Designing a nanobody against an Actinomycetota glutaredoxin

A phenylalanine set between two prolines marks the binding site on this target, a glutaredoxin from Actinomycetota. All structures and binding outcomes here are computed predictions, with no affinity measurements behind them.

Target sequence: MLDPDRYDQQAIEIVFVTSPRCHFCRDASELLEDLGDPYALNVREVALESVEGVAIASRFRVPFPPVLLIDGNYFGHGRISRRKLTKALDAIVGAEVAK

Starting nanobody: QVQLVESGGGSVQAGGSLRLSCAASGRTFSIYQMAWFRQAPGKERENVAVINVRDGSAYYAESVKGRFTISRDNAKNTVYLQMNSLKPEDTAVYYCAADVYYDDGDDDDDGIAYWGQGTQVTVSS

Computed backbone of the complex, before any changes:
């Protein structure tokens, strides 16, 4: 288990694009909260209708919330898999350690 | 493969109404959300309405609230956009979109966004 203070200093940036009444957004939010213990995450919520949200949906051509970016890169949308997200986060942590 | 077929576009005078339809067809898929988007000339494509097709709850862009209604007919895998009190600024190409999940035994549960070809709506003053 990683040091919580290390997570704060080496936090992984998550952009979490949501909309009201979004079918999968609560599940994704709960998953991100759960992963906040084993990983240092900075989660920023962006409304899909906002200027930034529209730009994200256009850039990645994914109009269905939630949309998740990890360190500025598209990860996934809609139904977010805990298994896939954890693997992506582990890969980031592993790459930082190897440096 | 999923096909989305839009219909109901056309030209109307301001104050008029149109009803758009979007039928989803294909084999062995699940859809949880469907949406209408629109793109006016020189503007980015914008969300107009989204419906949770499981429970019928809906979200609307502020510019269309009270005038547009998204609805569903799950027996036909079809969503509708009833557009009332149309204004010239509603002129755009309207696109249907669906977030599709395949039920094929693969542990990968990522959705695939499908888009219709678009239907023109023109509102003249």
């Amino acid at each position: 288990m990683l040091d919580p203070d290390r997570y704060d200093q080496q936090a992984i940036e998550i952009v979490f694009v949501t909309s009201p009444r979004c079918h999968f957004c609560r599940d994704a939010s709960e998953l991100l909260e759960d992963l906040g213990d084993p990983y240092a995450l900075n989660v920023r919520e962006v409304a899909l209708e906002s200027v930034e949200g529209v730009a994200i949906a256009s850039r990645f051509r994914v109009p269905f919330p939630p949309v998740l970016l990890i360190d500025g890169n598209y990860f996934g949308h809609g139904r977010i898999s805990r298994r896939k997200l954890t693997k992506a986060l582990d890969a980031i942590v592993g790459a930082e350690v190897a440096k | 493969q999923v096909q989305l077929v839009e219909s109901g576009g056309g030209s109307v005078q301001a104050g008029g109404s149109l009803r758009l339809s979007c039928a989803a067809s294909g084999r062995t898929f699940s859809i949880y959300q469907m949406a209408w988007f629109r793109q006016a000339p020189g503007k980015e494509r914008e969300n107009v309405a989204v419906i949770n097709v499981r429970d019928g709850s809906a979200y609307y862009a502020e510019s269309v609230k009270g005038r547009f209604t998204i609805s569903r007919d799950n027996a036909k895998n079809t969503v509708y956009l009833q557009m009332n009190s149309l204004k010239p600024e509603d002129t755009a190409v309207y696109y249907c979109a669906a977030d599709v999940y395949y039920d094929d035994g693969d542990d990968d549960d990522d959705g695939i966004a499908y888009w219709g070809q678009g239907t023109q709506v023109t509102v003249s003053s």

Numbering is sequential along each chain and follows no antibody scheme. Initially, binder Q33 and A35 in CDR1 and A97 and D99 in CDR3 surround that phenylalanine, target F64. CDR2 faces target R21 and E49, while the acidic CDR3 meets target R79, R83 and K84. Each candidate is made from the best design so far and compared with it, and its replacements carry forward only if predicted binding improves.

1. What do N52R+A113P, in CDR2 and CDR3, do? Result: The pair is predicted to strengthen binding and is kept. Both old residues only graze the target, whereas R52 hydrogen-bonds to the target's R21 backbone and P113 rests against target P63 and H77. Either gain may outweigh the hydrogen bond lost between binder Q33 and target P65.

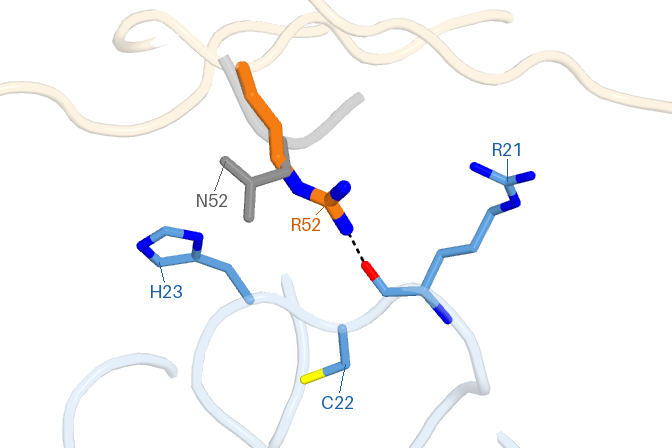
N52R beside target R21, C22 and H23, with the old side chain gray, the new one orange and target residues blue. Each close-up shows one of several predicted models, with close polar atoms joined by dashes; some don't hold up in repeat predictions, and the text doesn't count them.

2. How does Y59D+D110N fare? Result: Predicted binding is about the same. In CDR2, D59 adds a salt bridge to target R21, and in CDR3, N110 reaches target F75, G76 and the S81 backbone. The contacts do not explain why no benefit follows.

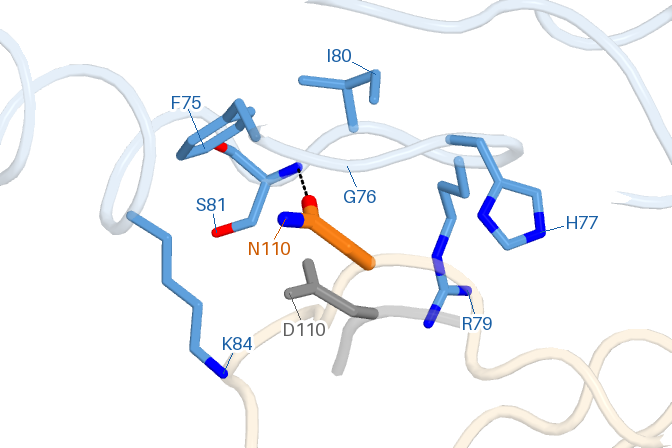
D110N near target F75, G76 and S81.

3. What follows from D99T+D110E in CDR3? Result: Binding is predicted to weaken greatly. D99 had touched target P63 and F64 and hydrogen-bonded to H77, while D110 only brushed target K84. Losing D99 is the likelier cause, but the candidate cannot be placed reliably.

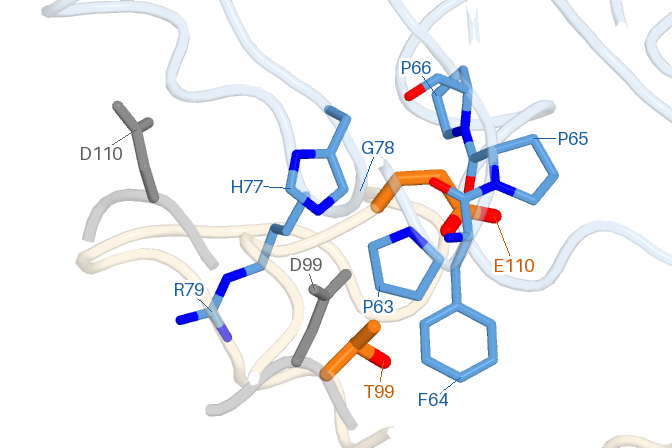
D99T+D110E laid onto the earlier pose, near target F64, H77 and R79.

4. What about Q33Y+R52N+Y59T+D110S, spanning all three CDRs? Result: This set is predicted to strengthen binding and carries forward. In a shifted pose, Y33 extends glutamine's contact with target F64 to P65 and hydrogen-bonds to target S19, a plausible fit for a ring bearing a hydroxyl. N52 retains the bond to target R21, T59 moves from that arginine to target L48 and E49, and S110 bonds to the target's H77 backbone. No single replacement can take the credit.

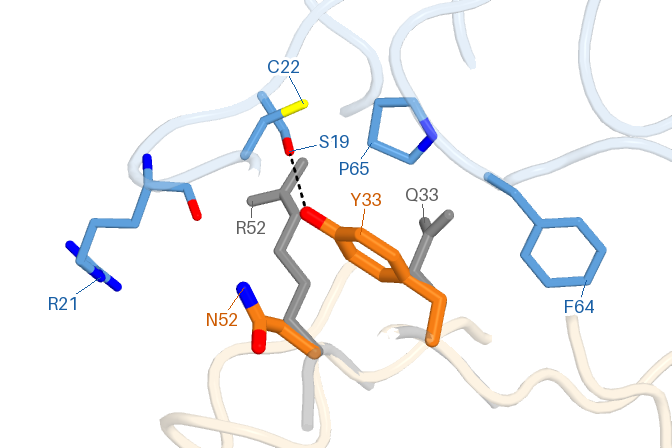
Q33Y+R52N near target S19, R21, F64 and P65, with the old binder laid onto the new pose.

5. How does A98V+D99E in CDR3 compare? Result: A large weakening is predicted. Both positions keep their contacts, but binder Y101 and D109 lose hydrogen bonds to target R79, and binder P113 leaves target H77. The extra bulk may displace the loop.

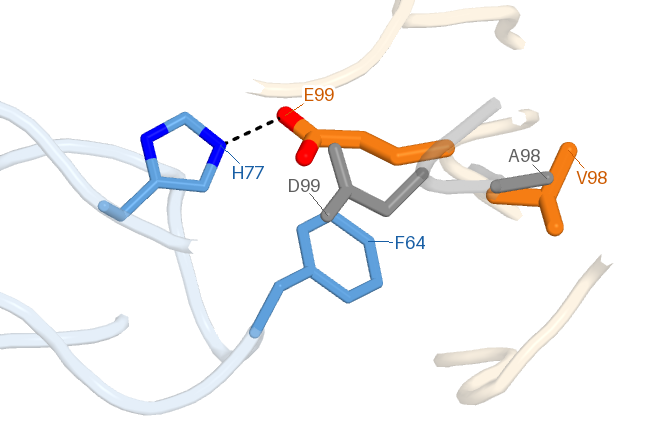
A98V+D99E beside target F64 and H77.

6. What happens with V50F+N52W in CDR2? Result: These are predicted to weaken binding sharply. F50 trades target P63 for L48 and F64, and W52 trades the bond to target R21 for contact with H23 and F24. The pose shifts, perhaps to accommodate the rings, separating binder Y33 from target P65 and binder A35 from target F64.

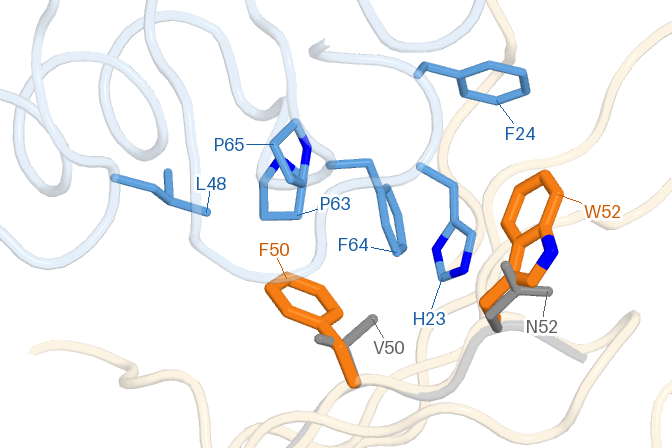
V50F+N52W near target H23, F24, L48 and F64, with the old binder laid onto the new pose.

7. What does Y32G+Y33T+D99E+D109L do? Result: Predicted binding is much weaker, and no dependable pose emerges. The two CDR1 tyrosines had covered target H23, F24, F64 and P65, while the aspartates engaged target H77, R79 and K84. Any of these replacements could be responsible.

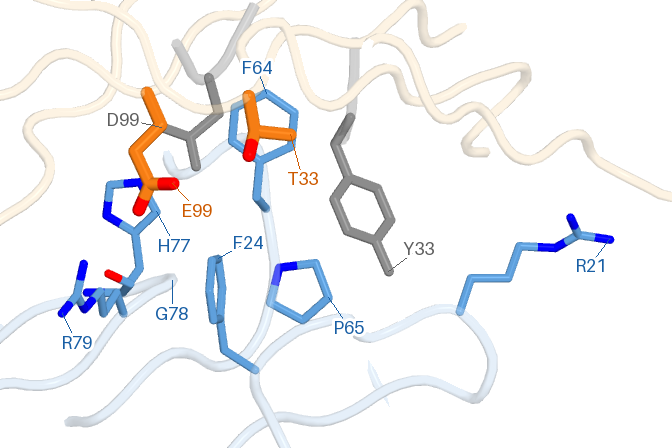
D99E+Y33T near target F64, P65 and H77.

8. How does N52T+D109S turn out? Result: It is predicted to weaken binding greatly. T52 loses the hydrogen bond to the target's R21 backbone. S109 keeps its backbone bond to target R79 but, being uncharged, cannot form the salt bridge to target K84. Both losses may matter.

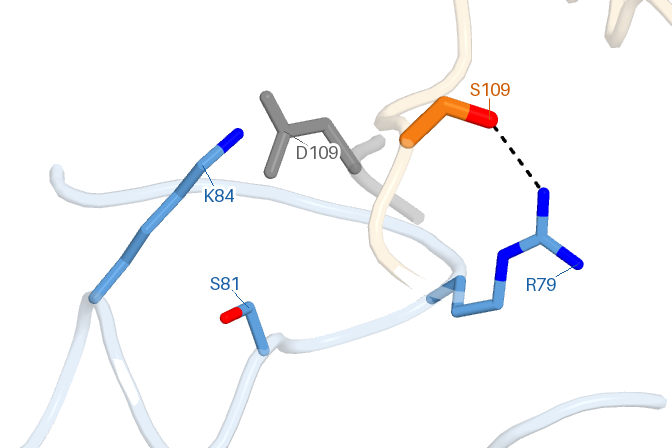
D109S beside target R79, S81 and K84.

9. What comes of D55Y+S57D in CDR2? Result: Binding is predicted to strengthen, and both replacements are kept. The salt bridge to target R21 passes from binder position 55 to 57, where serine had made little contact, while Y55 lies against the same arginine. A ring and a carboxylate together probably suit its long, positively charged side chain.

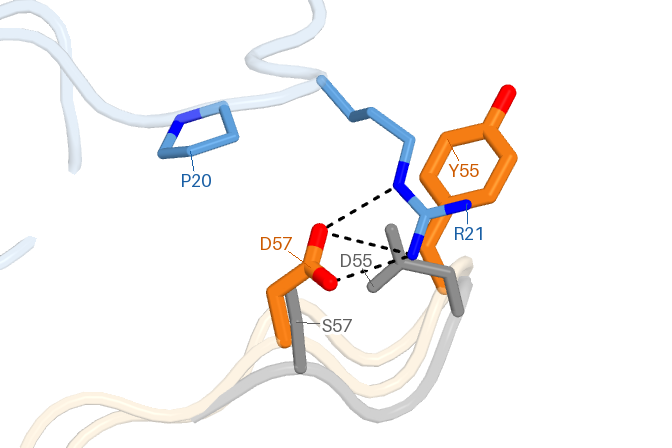
D55Y+S57D beside target P20 and R21.

10. What is the effect of A35I+D107Q? Result: The pair is predicted to weaken binding severely, leaving the pose uncertain. A35 had sat against target F64, where isoleucine may not fit. D107 had bonded to target R79 through its backbone, though its lost charge could also contribute.

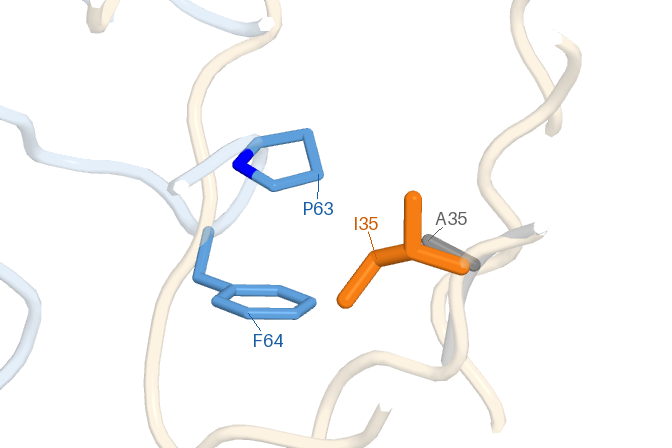
A35I laid onto the earlier pose, beside target P63 and F64.

11. How does D107S+D108E in CDR3 fare? Result: Little changes in predicted binding. S107 keeps the backbone bond to target R79, which needs no particular side chain. E108 loses a bond to target K84 but still holds target S81 and R83, apparently well enough.

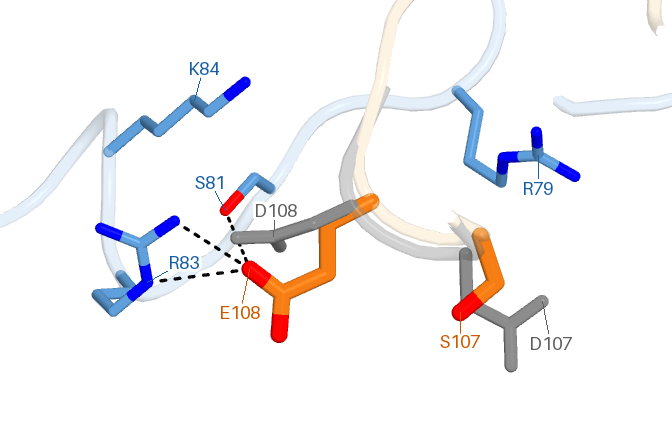
D107S+D108E near target R79, S81, R83 and K84.

12. What about T59S+Y101V? Result: This candidate is predicted to weaken binding. S59, a methyl group smaller, loses target L48. In CDR3, V101 still touches target F24 but gives up the tyrosine's packing and hydrogen bond with target R79. Binder D107 and D109 also release that arginine, suggesting a looser loop.

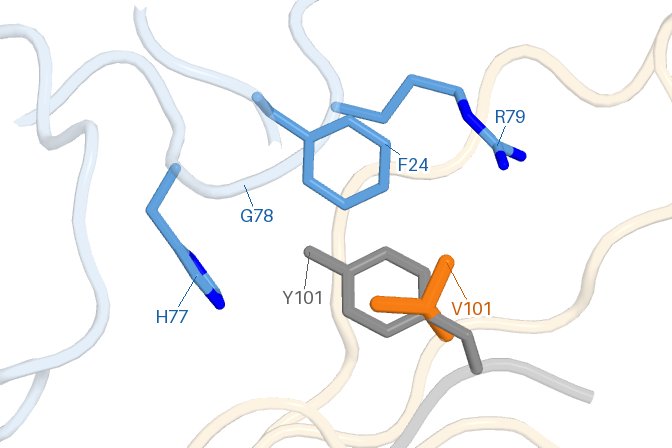
Y101V beside target F24 and R79.

13. What follows from D57N+G111P? Result: Weaker binding is predicted. Neutral N57 exchanges the salt bridge with target R21 for a hydrogen bond to the target's P20 backbone. P111 packs more closely against target H77, but framework contacts with target S58 and R61 disappear. The losses seem to outweigh the gains.

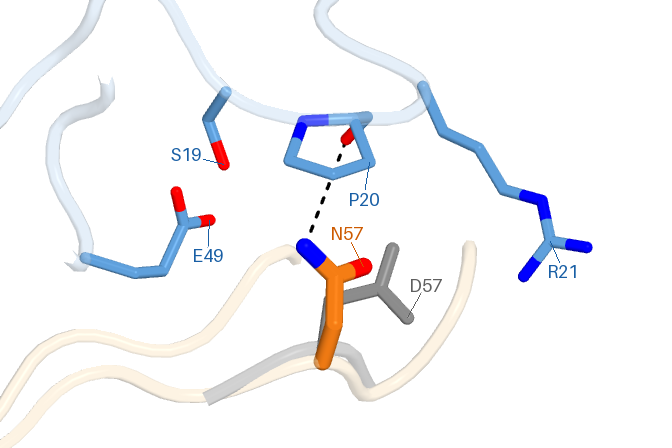
D57N beside target P20 and R21.

14. How does V50Y+Y55E+D57Q+G111Q compare? Result: These are predicted to weaken binding greatly. Y50 gains hydrogen bonds to target S19 and P20, and Q111 meets target H77, but target R21 loses its neighbouring ring and salt bridge. The pose also shifts, taking binder Y33 off target P65, which may add to the cost.

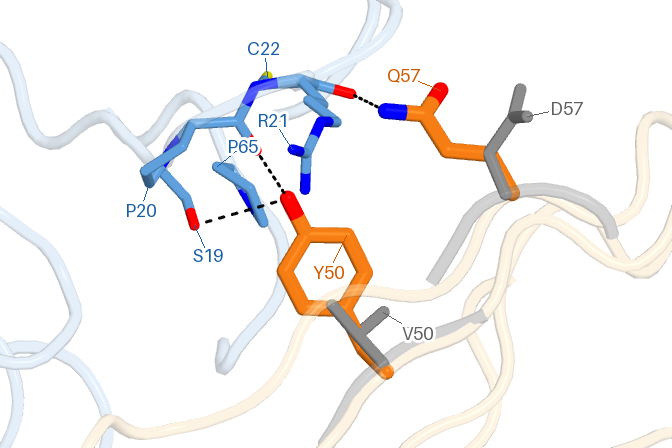
V50Y+D57Q near target S19, P20, R21 and P65, with the old binder laid onto the new pose.

15. What happens with A35R+D99T? Result: Binding is predicted to weaken drastically, and the binder has no trustworthy placement. Both original residues had touched target F64. Arginine probably crowds that nonpolar ring, while threonine removes the carboxylate that bonded to target H77.

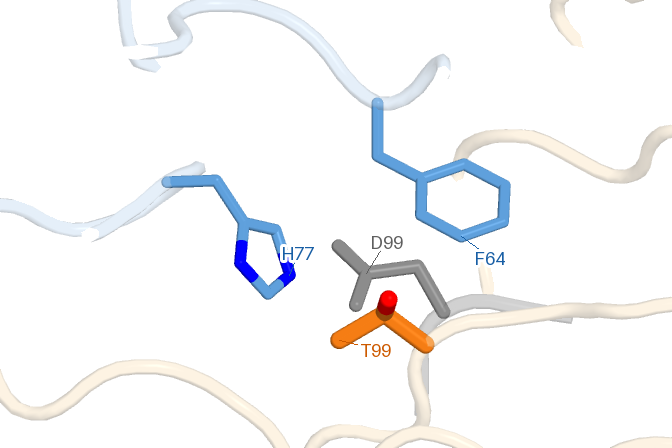
D99T laid onto the earlier pose, beside target F64 and H77.

16. What does Y32W+D108E do? Result: Predicted binding holds roughly steady. W32 keeps target H23 but loses F24, and E108 retains only the salt bridge to target R83. Preserving an aromatic ring and an acid may be sufficient here.

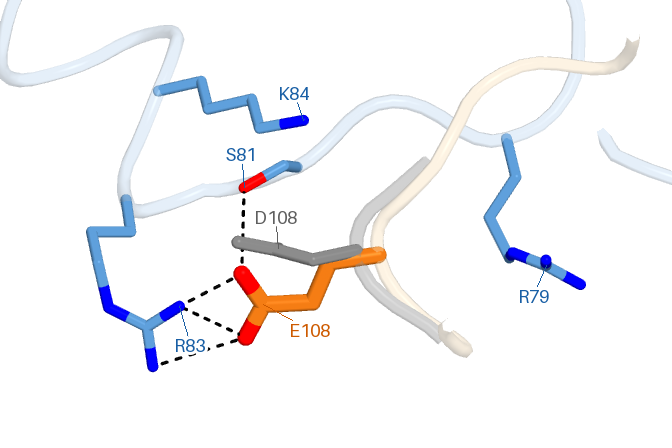
D108E near target S81, R83 and K84.

17. How does Y55D+D57S+T59Y+S110D, restoring four starting residues, turn out? Result: It is predicted to weaken binding. The salt bridge to target R21 returns to binder position 55, and Y59 adds contact with target S19. D110 loses serine's bond to target H77, and several CDR3 hydrogen bonds to target R79 vanish, a plausible source of the decline.

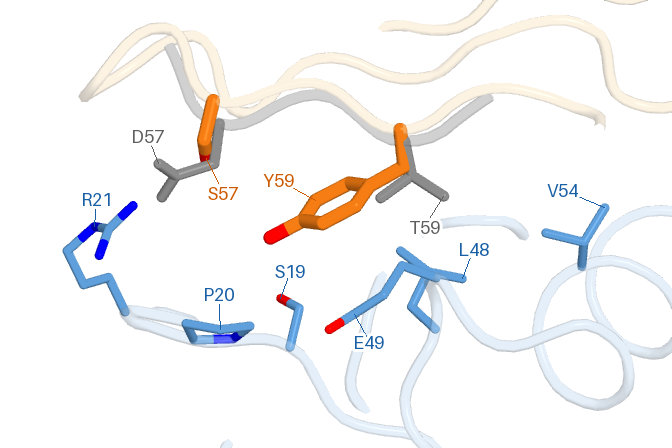
T59Y+D57S near target S19, R21, L48 and E49.

18. What comes of Y32A+S110T? Result: Predicted binding weakens. A32 no longer reaches target H23 and F24, and T110 loses the bond to the target's H77 backbone despite keeping a hydroxyl. Binder Y101, D107 and D109 also lose bonds to target R79, so both missing packing and a disturbed CDR3 may contribute.

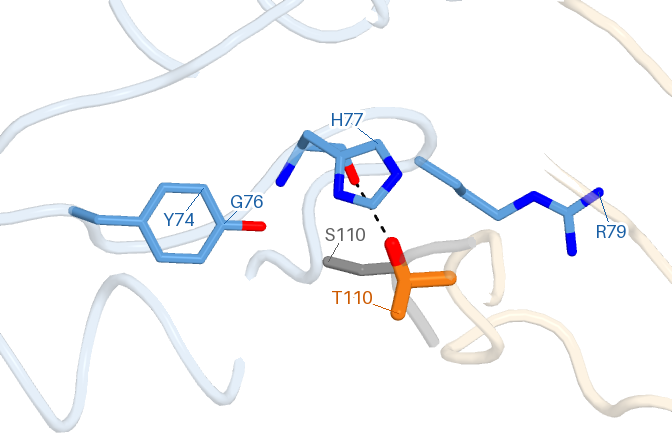
S110T near target H77 and R79.

The best design overall is candidate 9, predicted to bind far more strongly than the start. It carries Q33Y+D55Y+S57D+T59 in place of Y59, together with D110S+A113P; position 52 has returned to asparagine.

Final nanobody: QVQLVESGGGSVQAGGSLRLSCAASGRTFSIYYMAWFRQAPGKERENVAVINVRYGDATYAESVKGRFTISRDNAKNTVYLQMNSLKPEDTAVYYCAADVYYDDGDDDDSGIPYWGQGTQVTVSS

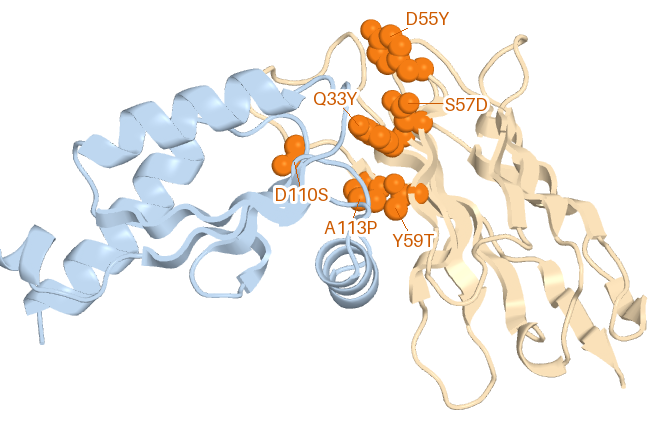
The final complex, with the target pale blue, the binder pale orange and side chains that differ from the start as orange spheres.

The predictions favor a close fit around target F64, P65 and H77: tyrosine at binder position 33, a small residue at 35, aspartate at 99, serine at 110 and proline at 113. At target R21, they favor binder N52 for the backbone, with a ring at 55 and an acid at 57 for the side chain, while binder T59 covers nearby target L48 and E49. Aromatic residues at binder positions 32 and 101 suit the patch around target H23, F24 and R79. The CDR3 backbone holds target R79, and acids at binder positions 108 and 109 pair with target R83 and K84.

Because every candidate combines replacements, these individual preferences are inferences. Binder position 107 appears to accept serine, 108 glutamate and 32 tryptophan. The predictions argue against enlarging binder positions 35 or 50, replacing D99, shrinking the interface aromatics, neutralizing D57 or D109, or disturbing the CDR3 hydrogen bonds to target R79.